Fitting a nanobody to an acidic site on a Suppressor of fused-like protein

How does a binder grip a surface where negative charges lie beside greasy side chains? Carboxylates give up their water reluctantly unless offered a hydrogen bond or a positive charge, while nonpolar patches need a close fit. This site, on a Suppressor of fused-like domain-containing protein from Pseudomonadota, has both.

The target sequence is: MINSIFKNYLELYGEPTRKAKYKSPDGKVIQIFKWDEDQTDEGVVMYATMGASITLGDKEESCEFFIGLTPDADDIADALAEVALYGNGTTHVPNSGDTVTLSYDLWHGTKARSFMFTDGDEIVPSTKDEHGRQIWFIQLVPLFEEELSYKKEYGEDALWGAFENAEVPYWSSSRSSLFK

The starting nanobody is: QVQLVESGGGLVQAGDSLRLSCAASGRTSSIVAMAWFRQAPGKEREFVAAIRWISGKTYYADSVRGRFTISKDNAKNTVNLRMNSLKSEDTAIYYCAARLSRGPSWAPKERSMKYWGQGTQVTVSS

Co-folded model of the target and the binder:
């Protein structure tokens, strides 16, 4: 039986160029897929989860996560697997603007430790799983501590405005914080 | 629930200038960027120009860079395309489009545009 989440990814991007598998202490399995830039037509490498929907959500809905980056940063897979297993510290589907902060740098070469959750439906359309649940695909945006503090003080729209005004390449795996 | 209406198309001579406008109505507070695309007969629709709504940062296809200027008027929720030094190759239906997501990058991709106008014809005679 073809997994509806994997089928959605195949229809959108084709076969992933890399796969990683993570297993939690209680036996839950998370897969992390990668597509290169020419597969995504977004100008970035894409990473996405499969398995968050087993641990998060309820009978009506659940989610998976994705992020675009360039250059690639394959060691982000550890952070993606943790987010897939634990969400933002609850089992609810995260809302746009919610954040999670990990205890380590999201990938080698960054000081960012947080993800902001954002609506991803226009990029990776939602689908129904085999149980009739709606599966939402949530885009992750890496944030530095100073950016997270700004977002908490002024809100998500203010953060996006600041990013646009400064032309922040939030998909760049080599960027530094907008703020000090 | 955003409606886009283009205006300003017409028949002009090579070397002339023309100004297109796109009026946005409805739930326009969600718009992140607006763009112009064009489609010549028998060809694929292609990107022309885009503008990010808050910053005003602009992007142009190589074929129009230096000749076309995209601008916005926040008070009227409109986007304009000033087309100078028109060539016969610029003959096309011009479409206004709006993007509402802050996807994985700022790329002005056709598939990232949620709302489209019905188009306005520009014909450049030699």

Residues are numbered sequentially along each chain, not by an antibody scheme. Every structure and every change in binding described here is computed, and none is measured.

At the start, the binder's CDR3 loop sets Pro104 against the target's Val44, Met46 and Ile123, and Trp106 against its Trp160, Tyr170 and Trp171. CDR2 lies along the target's helix at Gly161 and Glu164. Each round makes one swap in the best design so far.

Does the Pro104Phe variant bind more tightly than the starting design? Yes, it is predicted to, and the swap is kept. This CDR3 proline touches the target's Glu42, Val44, Met46 and Ile123. Phenylalanine keeps those neighbours and reaches Phe66 and Gly68 too. The larger ring probably fills a mostly nonpolar hollow better, outweighing the loss of the binder's Lys109 salt bridge to the target's Asp41.

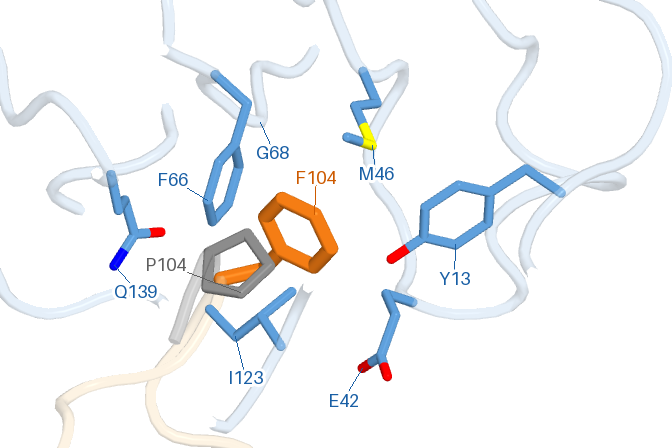
Pro104Phe, with the old side chain in gray, the new one in orange, and target residues including Met46, Phe66, Gly68 and Ile123 in blue. Each close-up shows one of several predicted models, with close polar atoms joined by dashes; a bond that most other predictions lack is treated as absent in the text.

Suppose Val32His were present. Would the nanobody become a poorer binder? No, it is modelled as about as good as before, and valine stays. Neither side chain at this CDR1 position makes steady contact with the target, and the contacts gained and lost elsewhere seem to balance.

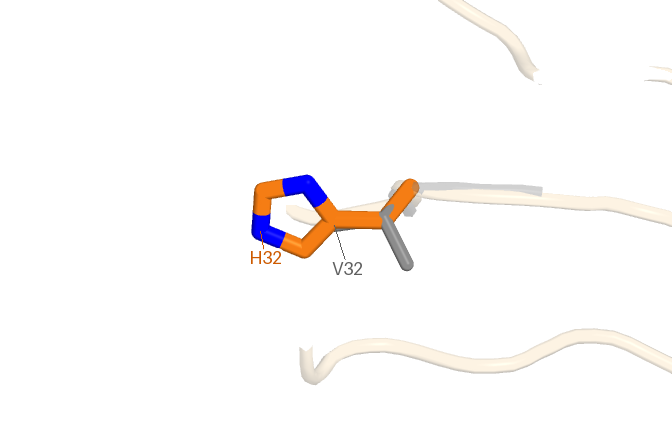
Val32His, with the old binder laid onto the new pose and no target residue near enough to draw.

Does Ser105Leu weaken binding? Yes, greatly in the prediction, so it is dropped. Ser105 in CDR3 rests against the target's Trp171, and its backbone hydrogen bonds to Tyr170. With leucine there is no reliable bound structure to inspect, but a bulky side chain may simply not fit where the loop runs so close to the target.

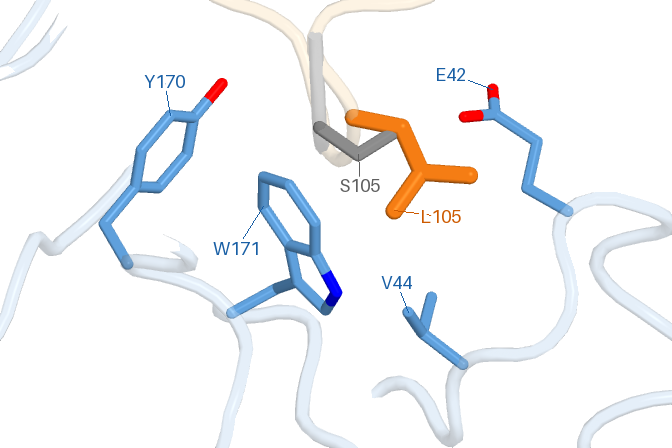
Ser105Leu beside the target's Glu42, Val44, Tyr170 and Trp171.

Is Gly103Val an upgrade over the best design so far? Yes, a large predicted upgrade, and it is carried forward. The glycine backbone in CDR3 hydrogen bonds to the target's Gln139 and Tyr170, and valine keeps only the Tyr170 bond. Elsewhere, the binder's Arg27 gains a salt bridge to the target's Asp119, while Tyr59 and Leu100 settle against Glu167 and Glu122, respectively. Valine's own contacts do not explain the gain, though it may stiffen the loop in a useful shape.

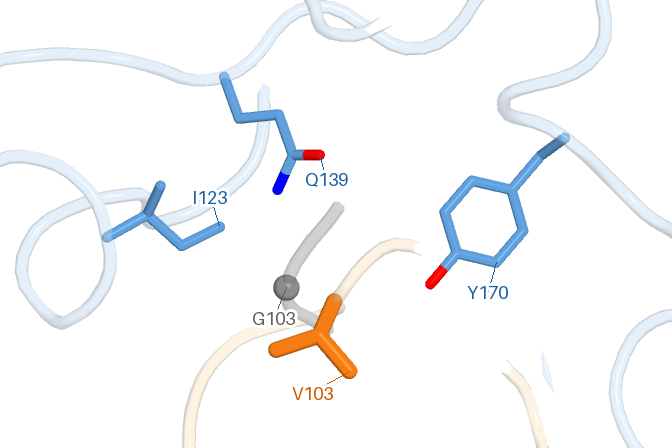
Gly103Val with the target's Ile123, Gln139 and Tyr170.

Does the Tyr59Phe variant hold the target more tightly? No, computed binding is much weaker, and tyrosine stays. Tyr59 in CDR2 lies against the target's Glu167 and hydrogen bonds to it. Phenylalanine lacks the hydroxyl and loses steady contact altogether, which suggests that this hydrogen bond holds the ring in place. A new salt bridge from the binder's Lys57 to Glu167 does not compensate.

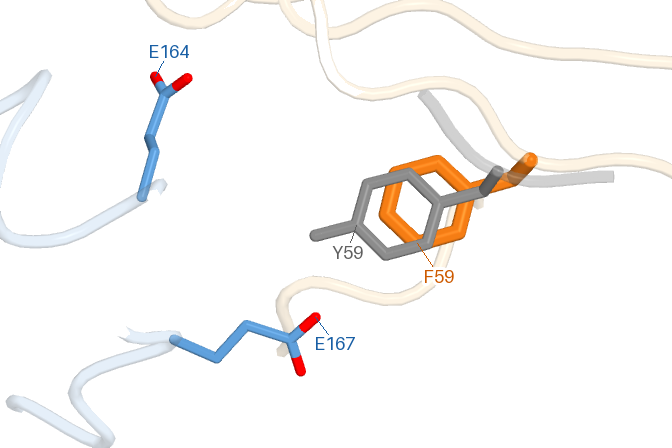
Tyr59Phe near the target's Glu164 and Glu167.

Suppose Phe104Pro restored the original residue. Would the binder be poorer? Yes, far poorer by prediction, so phenylalanine remains. Its ring now touches the target's Glu42, Val44, Met46, Gly68, Ile123 and Trp171, whereas the proline variant cannot be placed with confidence. Proline did give a bound model next to Gly103, so it may suit the loop less well next to valine, besides filling less space.

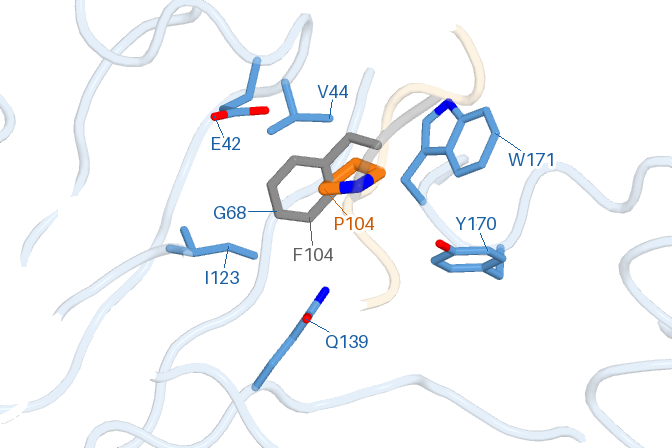
Phe104Pro among target residues including Val44, Gly68, Ile123 and Trp171.

Does Ser101Ile weaken binding? Yes, the prediction falls sharply, and the swap is discarded. Ser101 in CDR3 touches the target's Ile123 and hydrogen bonds with Glu122, through both its own backbone and its hydroxyl. Isoleucine yields no dependable bound model. It removes the hydroxyl and adds branched bulk, probably where the two chains leave little room.

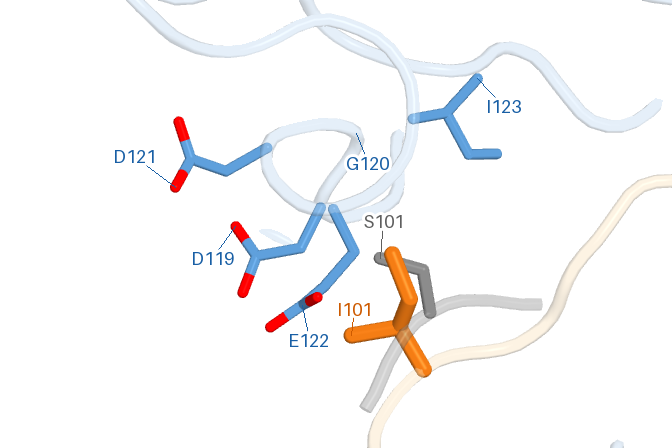
Ser101Ile beside the target's stretch from Asp119 to Ile123.

Is Arg27Thr an upgrade? No, it is a large predicted downgrade, and arginine stays. Arg27 in CDR1 forms a salt bridge with the target's Asp119, while the short, neutral threonine makes no steady contact. The binder's Ser101 also loses its hold on the target's Glu122 backbone and Ile123, and Tyr59 sits less closely on Glu167. The cost may therefore reflect a wider loosening, beyond the one charge pair.

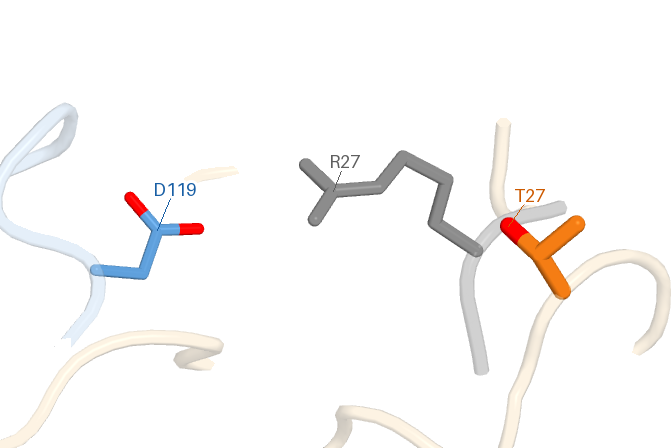
Arg27Thr and the target's Asp119.

Does the Ser101Leu variant bind more tightly than the best design so far? No, binding is expected to be far weaker, so serine is retained. Leucine branches farther from the backbone than isoleucine, yet it too leaves the binder's placement uncertain. Neither can reproduce the hydroxyl's bond to the target's Glu122 backbone, and extra greasy surface near Ile123 appears to be no substitute.

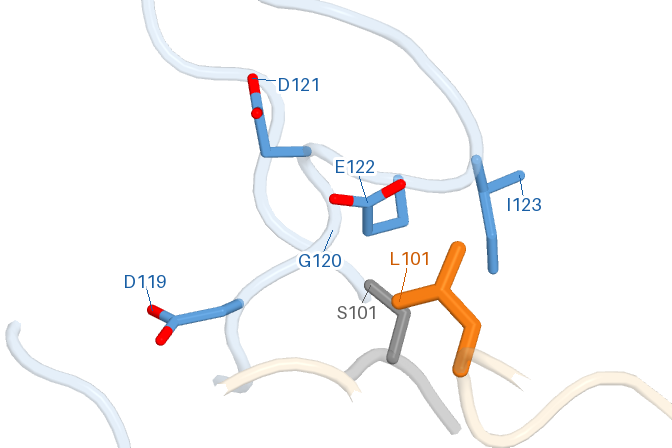
Ser101Leu with the target's Asp119, Gly120, Asp121, Glu122 and Ile123.

Suppose Ser101Lys were present. Would that make a poorer binder? Yes, a much poorer one in the model, and it is set aside. A positive charge looks like a natural partner for the target's Asp119, Asp121 and Glu122, but no trustworthy complex emerges. Serine's small size and short hydrogen bond seem to matter more here than matching the charge.

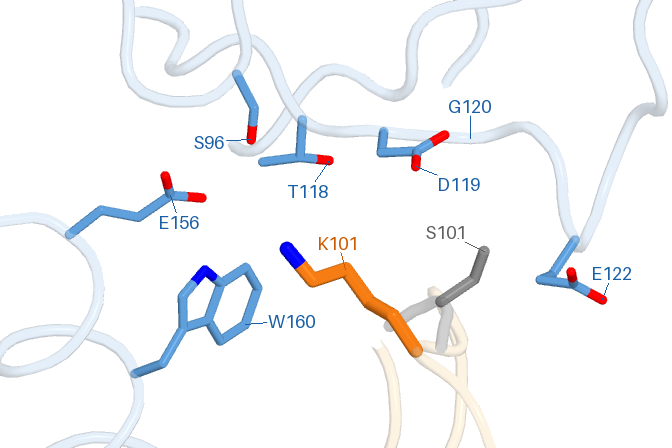
Ser101Lys with target residues including Asp119, Glu122, Glu156 and Trp160.

Does Arg52Phe weaken binding? No, it is predicted to strengthen it, and the swap joins the design. Arg52 in CDR2 leans on the target's Glu164 without forming a salt bridge, and phenylalanine makes the same contact. The ring may cover that side chain at a lower cost in shed water, though the contacts do not settle this. The binder's Arg27 also loses its salt bridge to the target's Asp119, so that pair is apparently dispensable here.

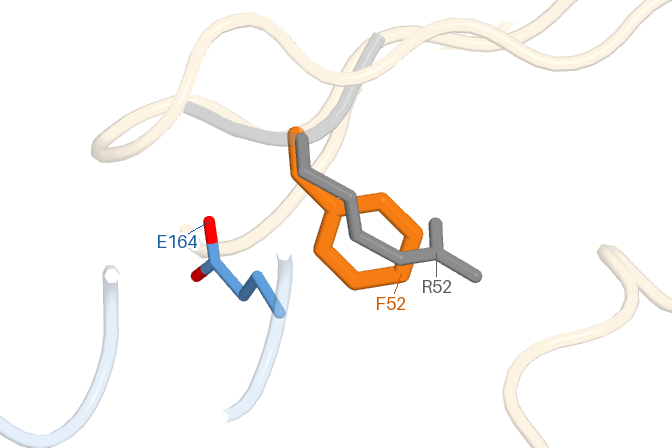
Arg52Phe against the target's Glu164.

Is Tyr59Arg an upgrade over the best design so far? No, it is a predicted downgrade, and tyrosine is kept. Arginine trades the hydrogen bond and close fit with the target's Glu167 for a salt bridge, and the binder's Lys57 pairs with that glutamate as well. Taken with the phenylalanine result, this suggests that Glu167 is best served by a ring and a hydrogen bond donor together.

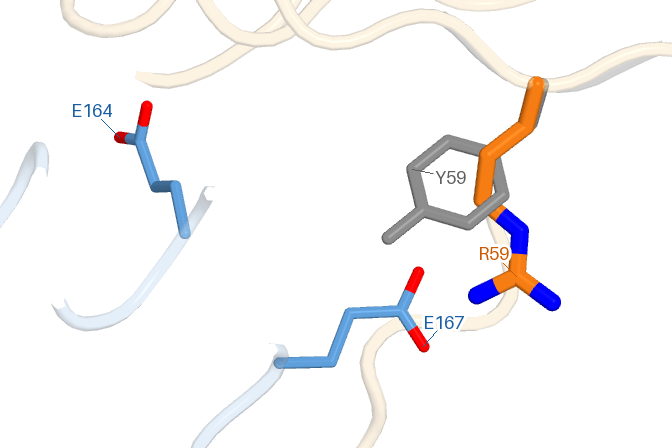
Tyr59Arg with the target's Glu164 and Glu167.

Does the Leu100Asp variant bind more tightly? No, modelled binding is weaker, and leucine stays. Leu100 in CDR3 rests its side chain on the target's Glu122 and hydrogen bonds to it through the backbone. Aspartate keeps the bond but gives up the snug contact and brings a negative charge close to the glutamate. Repulsion is the likely cost.

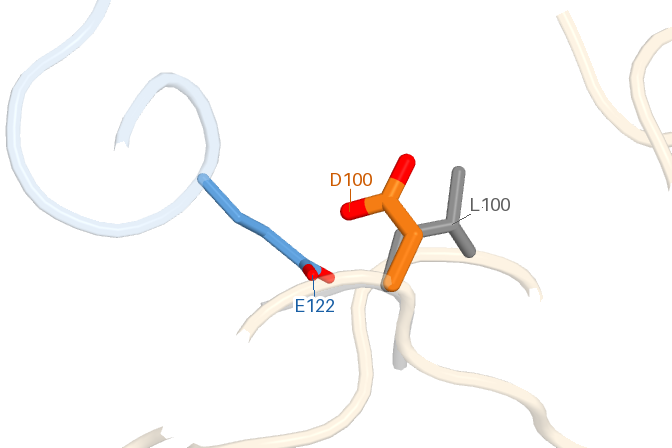
Leu100Asp next to the target's Glu122.

Suppose Phe104Ser were present. Would the binder be poorer? Yes, far poorer by computation, so the ring is retained. Serine hydrogen bonds to the backbone of the target's Glu42 and still touches Trp171, but it leaves Val44, Met46, Gly68 and Ile123 uncovered. The binder's Leu100 and Val103 also lose their backbone bonds to the target. A small polar group seems unable to replace a ring that fills the hollow and steadies the loop.

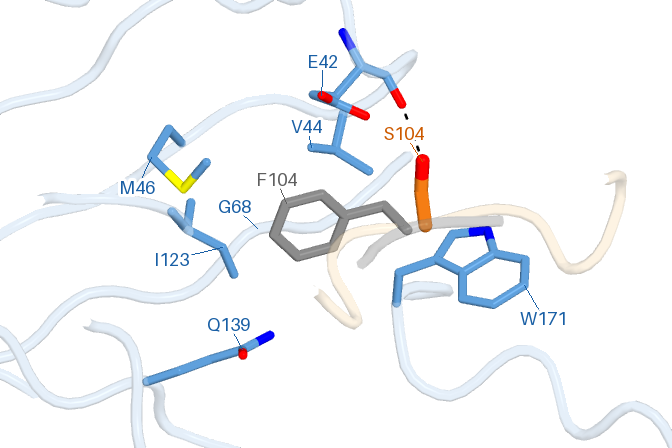
Phe104Ser among target residues including Glu42, Val44, Met46, Ile123 and Trp171.

Does Leu100Glu weaken binding? Yes, by a wide predicted margin, and it is not kept. Glutamate preserves both the backbone bond and the close contact with the target's Glu122, and the binder's Ser101 even gains contacts there. But two carboxylates again sit side by side. Since keeping the contact does not help, like charge is the most plausible trouble with both acids.

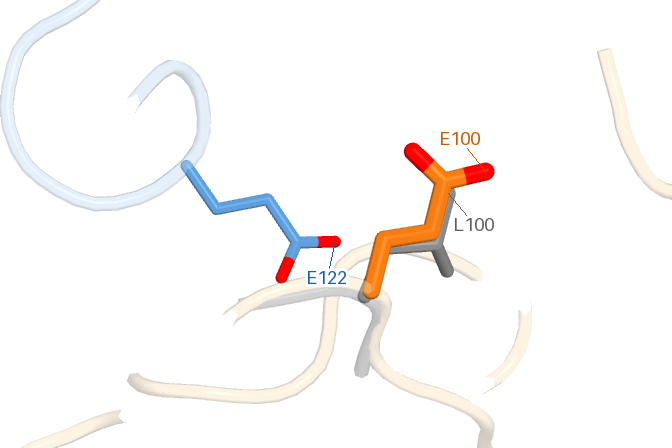
Leu100Glu next to the target's Glu122.

Is Arg99Tyr an upgrade? No, it is a sideways move in the prediction, and arginine remains. Both side chains at this CDR3 position only graze the target's Glu122. Elsewhere the binder's Leu100 eases away from Glu122, while its Ser55 meets the target's Gly161. A positive charge on the fringe of the interface appears to contribute little.

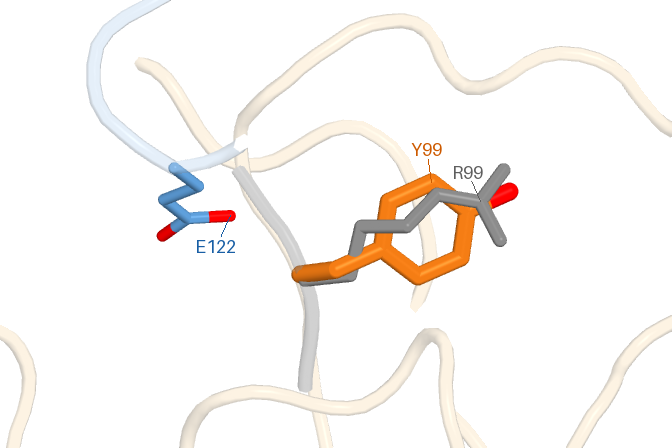
Arg99Tyr near the target's Glu122.

With Phe52 now in place, does the Ser101Lys variant bind more tightly than the best design so far? No, predicted binding is weaker, and serine stays. This time there is a complex to examine. Lysine lies against the target's Glu122 and Ile123 but forms no salt bridge. Serine's hydrogen bonds to Glu122 are gone, as is the one from the binder's Leu100 backbone. As with the other large side chains here, bulk probably pushes the loop out of hydrogen bonding position.

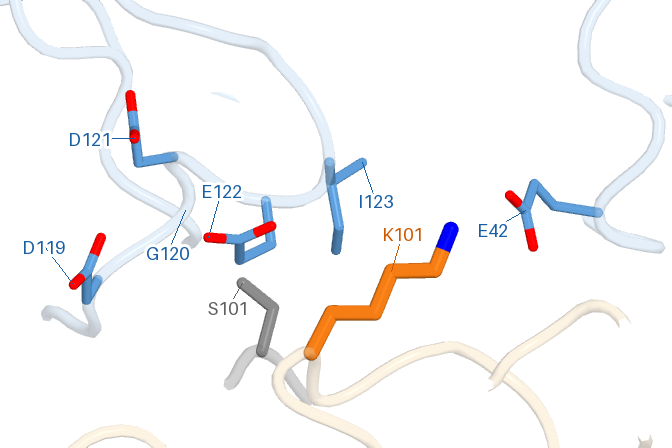
Ser101Lys with the target's Glu42 and the stretch from Asp119 to Ile123.

The best design overall is Arg52Phe+Gly103Val+Pro104Phe, which is predicted to bind far better than the start, with a confidently modelled interface.

Its sequence is: QVQLVESGGGLVQAGDSLRLSCAASGRTSSIVAMAWFRQAPGKEREFVAAIFWISGKTYYADSVRGRFTISKDNAKNTVNLRMNSLKSEDTAIYYCAARLSRVFSWAPKERSMKYWGQGTQVTVSS

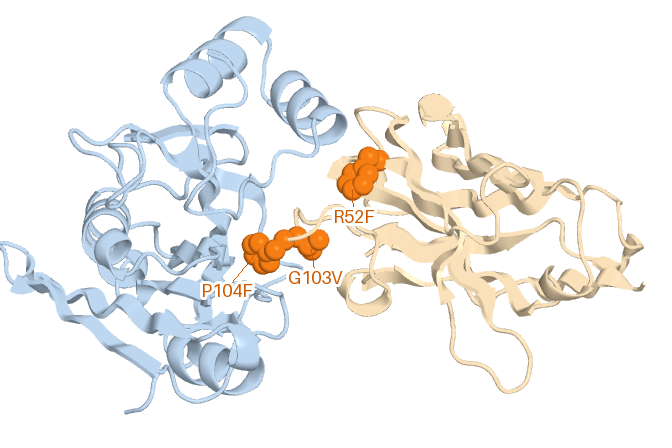
The whole final complex, with the target in pale blue, the binder in pale orange and the side chains that differ from the start as orange spheres.

What, then, does this target want? In CDR3, the predictions favor a large aromatic ring at 104 to fill the hollow around the target's Val44, Met46 and Ile123, valine over glycine at 103, small serines at 101 and 105, and an uncharged leucine at 100 against the target's Glu122. In CDR2 they favor phenylalanine at 52 over the target's Glu164, and tyrosine at 59 with its hydroxyl on Glu167. In CDR1 they prefer arginine to threonine at 27, although its salt bridge does not persist.

The binder's Trp106 also carries the modelled interface, against the target's Phe163, Tyr170 and Trp171, as do salt bridges from its Arg102 to Glu164 and its Arg111 to Asp41 and Glu42. None of these three binder residues is varied. The swaps at 32 and 99 make little computed difference.

The predictions argue against acids at 100, bulk at 101 or 105, a small residue at 104 and loss of the hydroxyl at 59. Acidic as the site is, they do not reward the positive charges added at 59 or 101, and favor close fit and well-placed hydrogen bonds instead.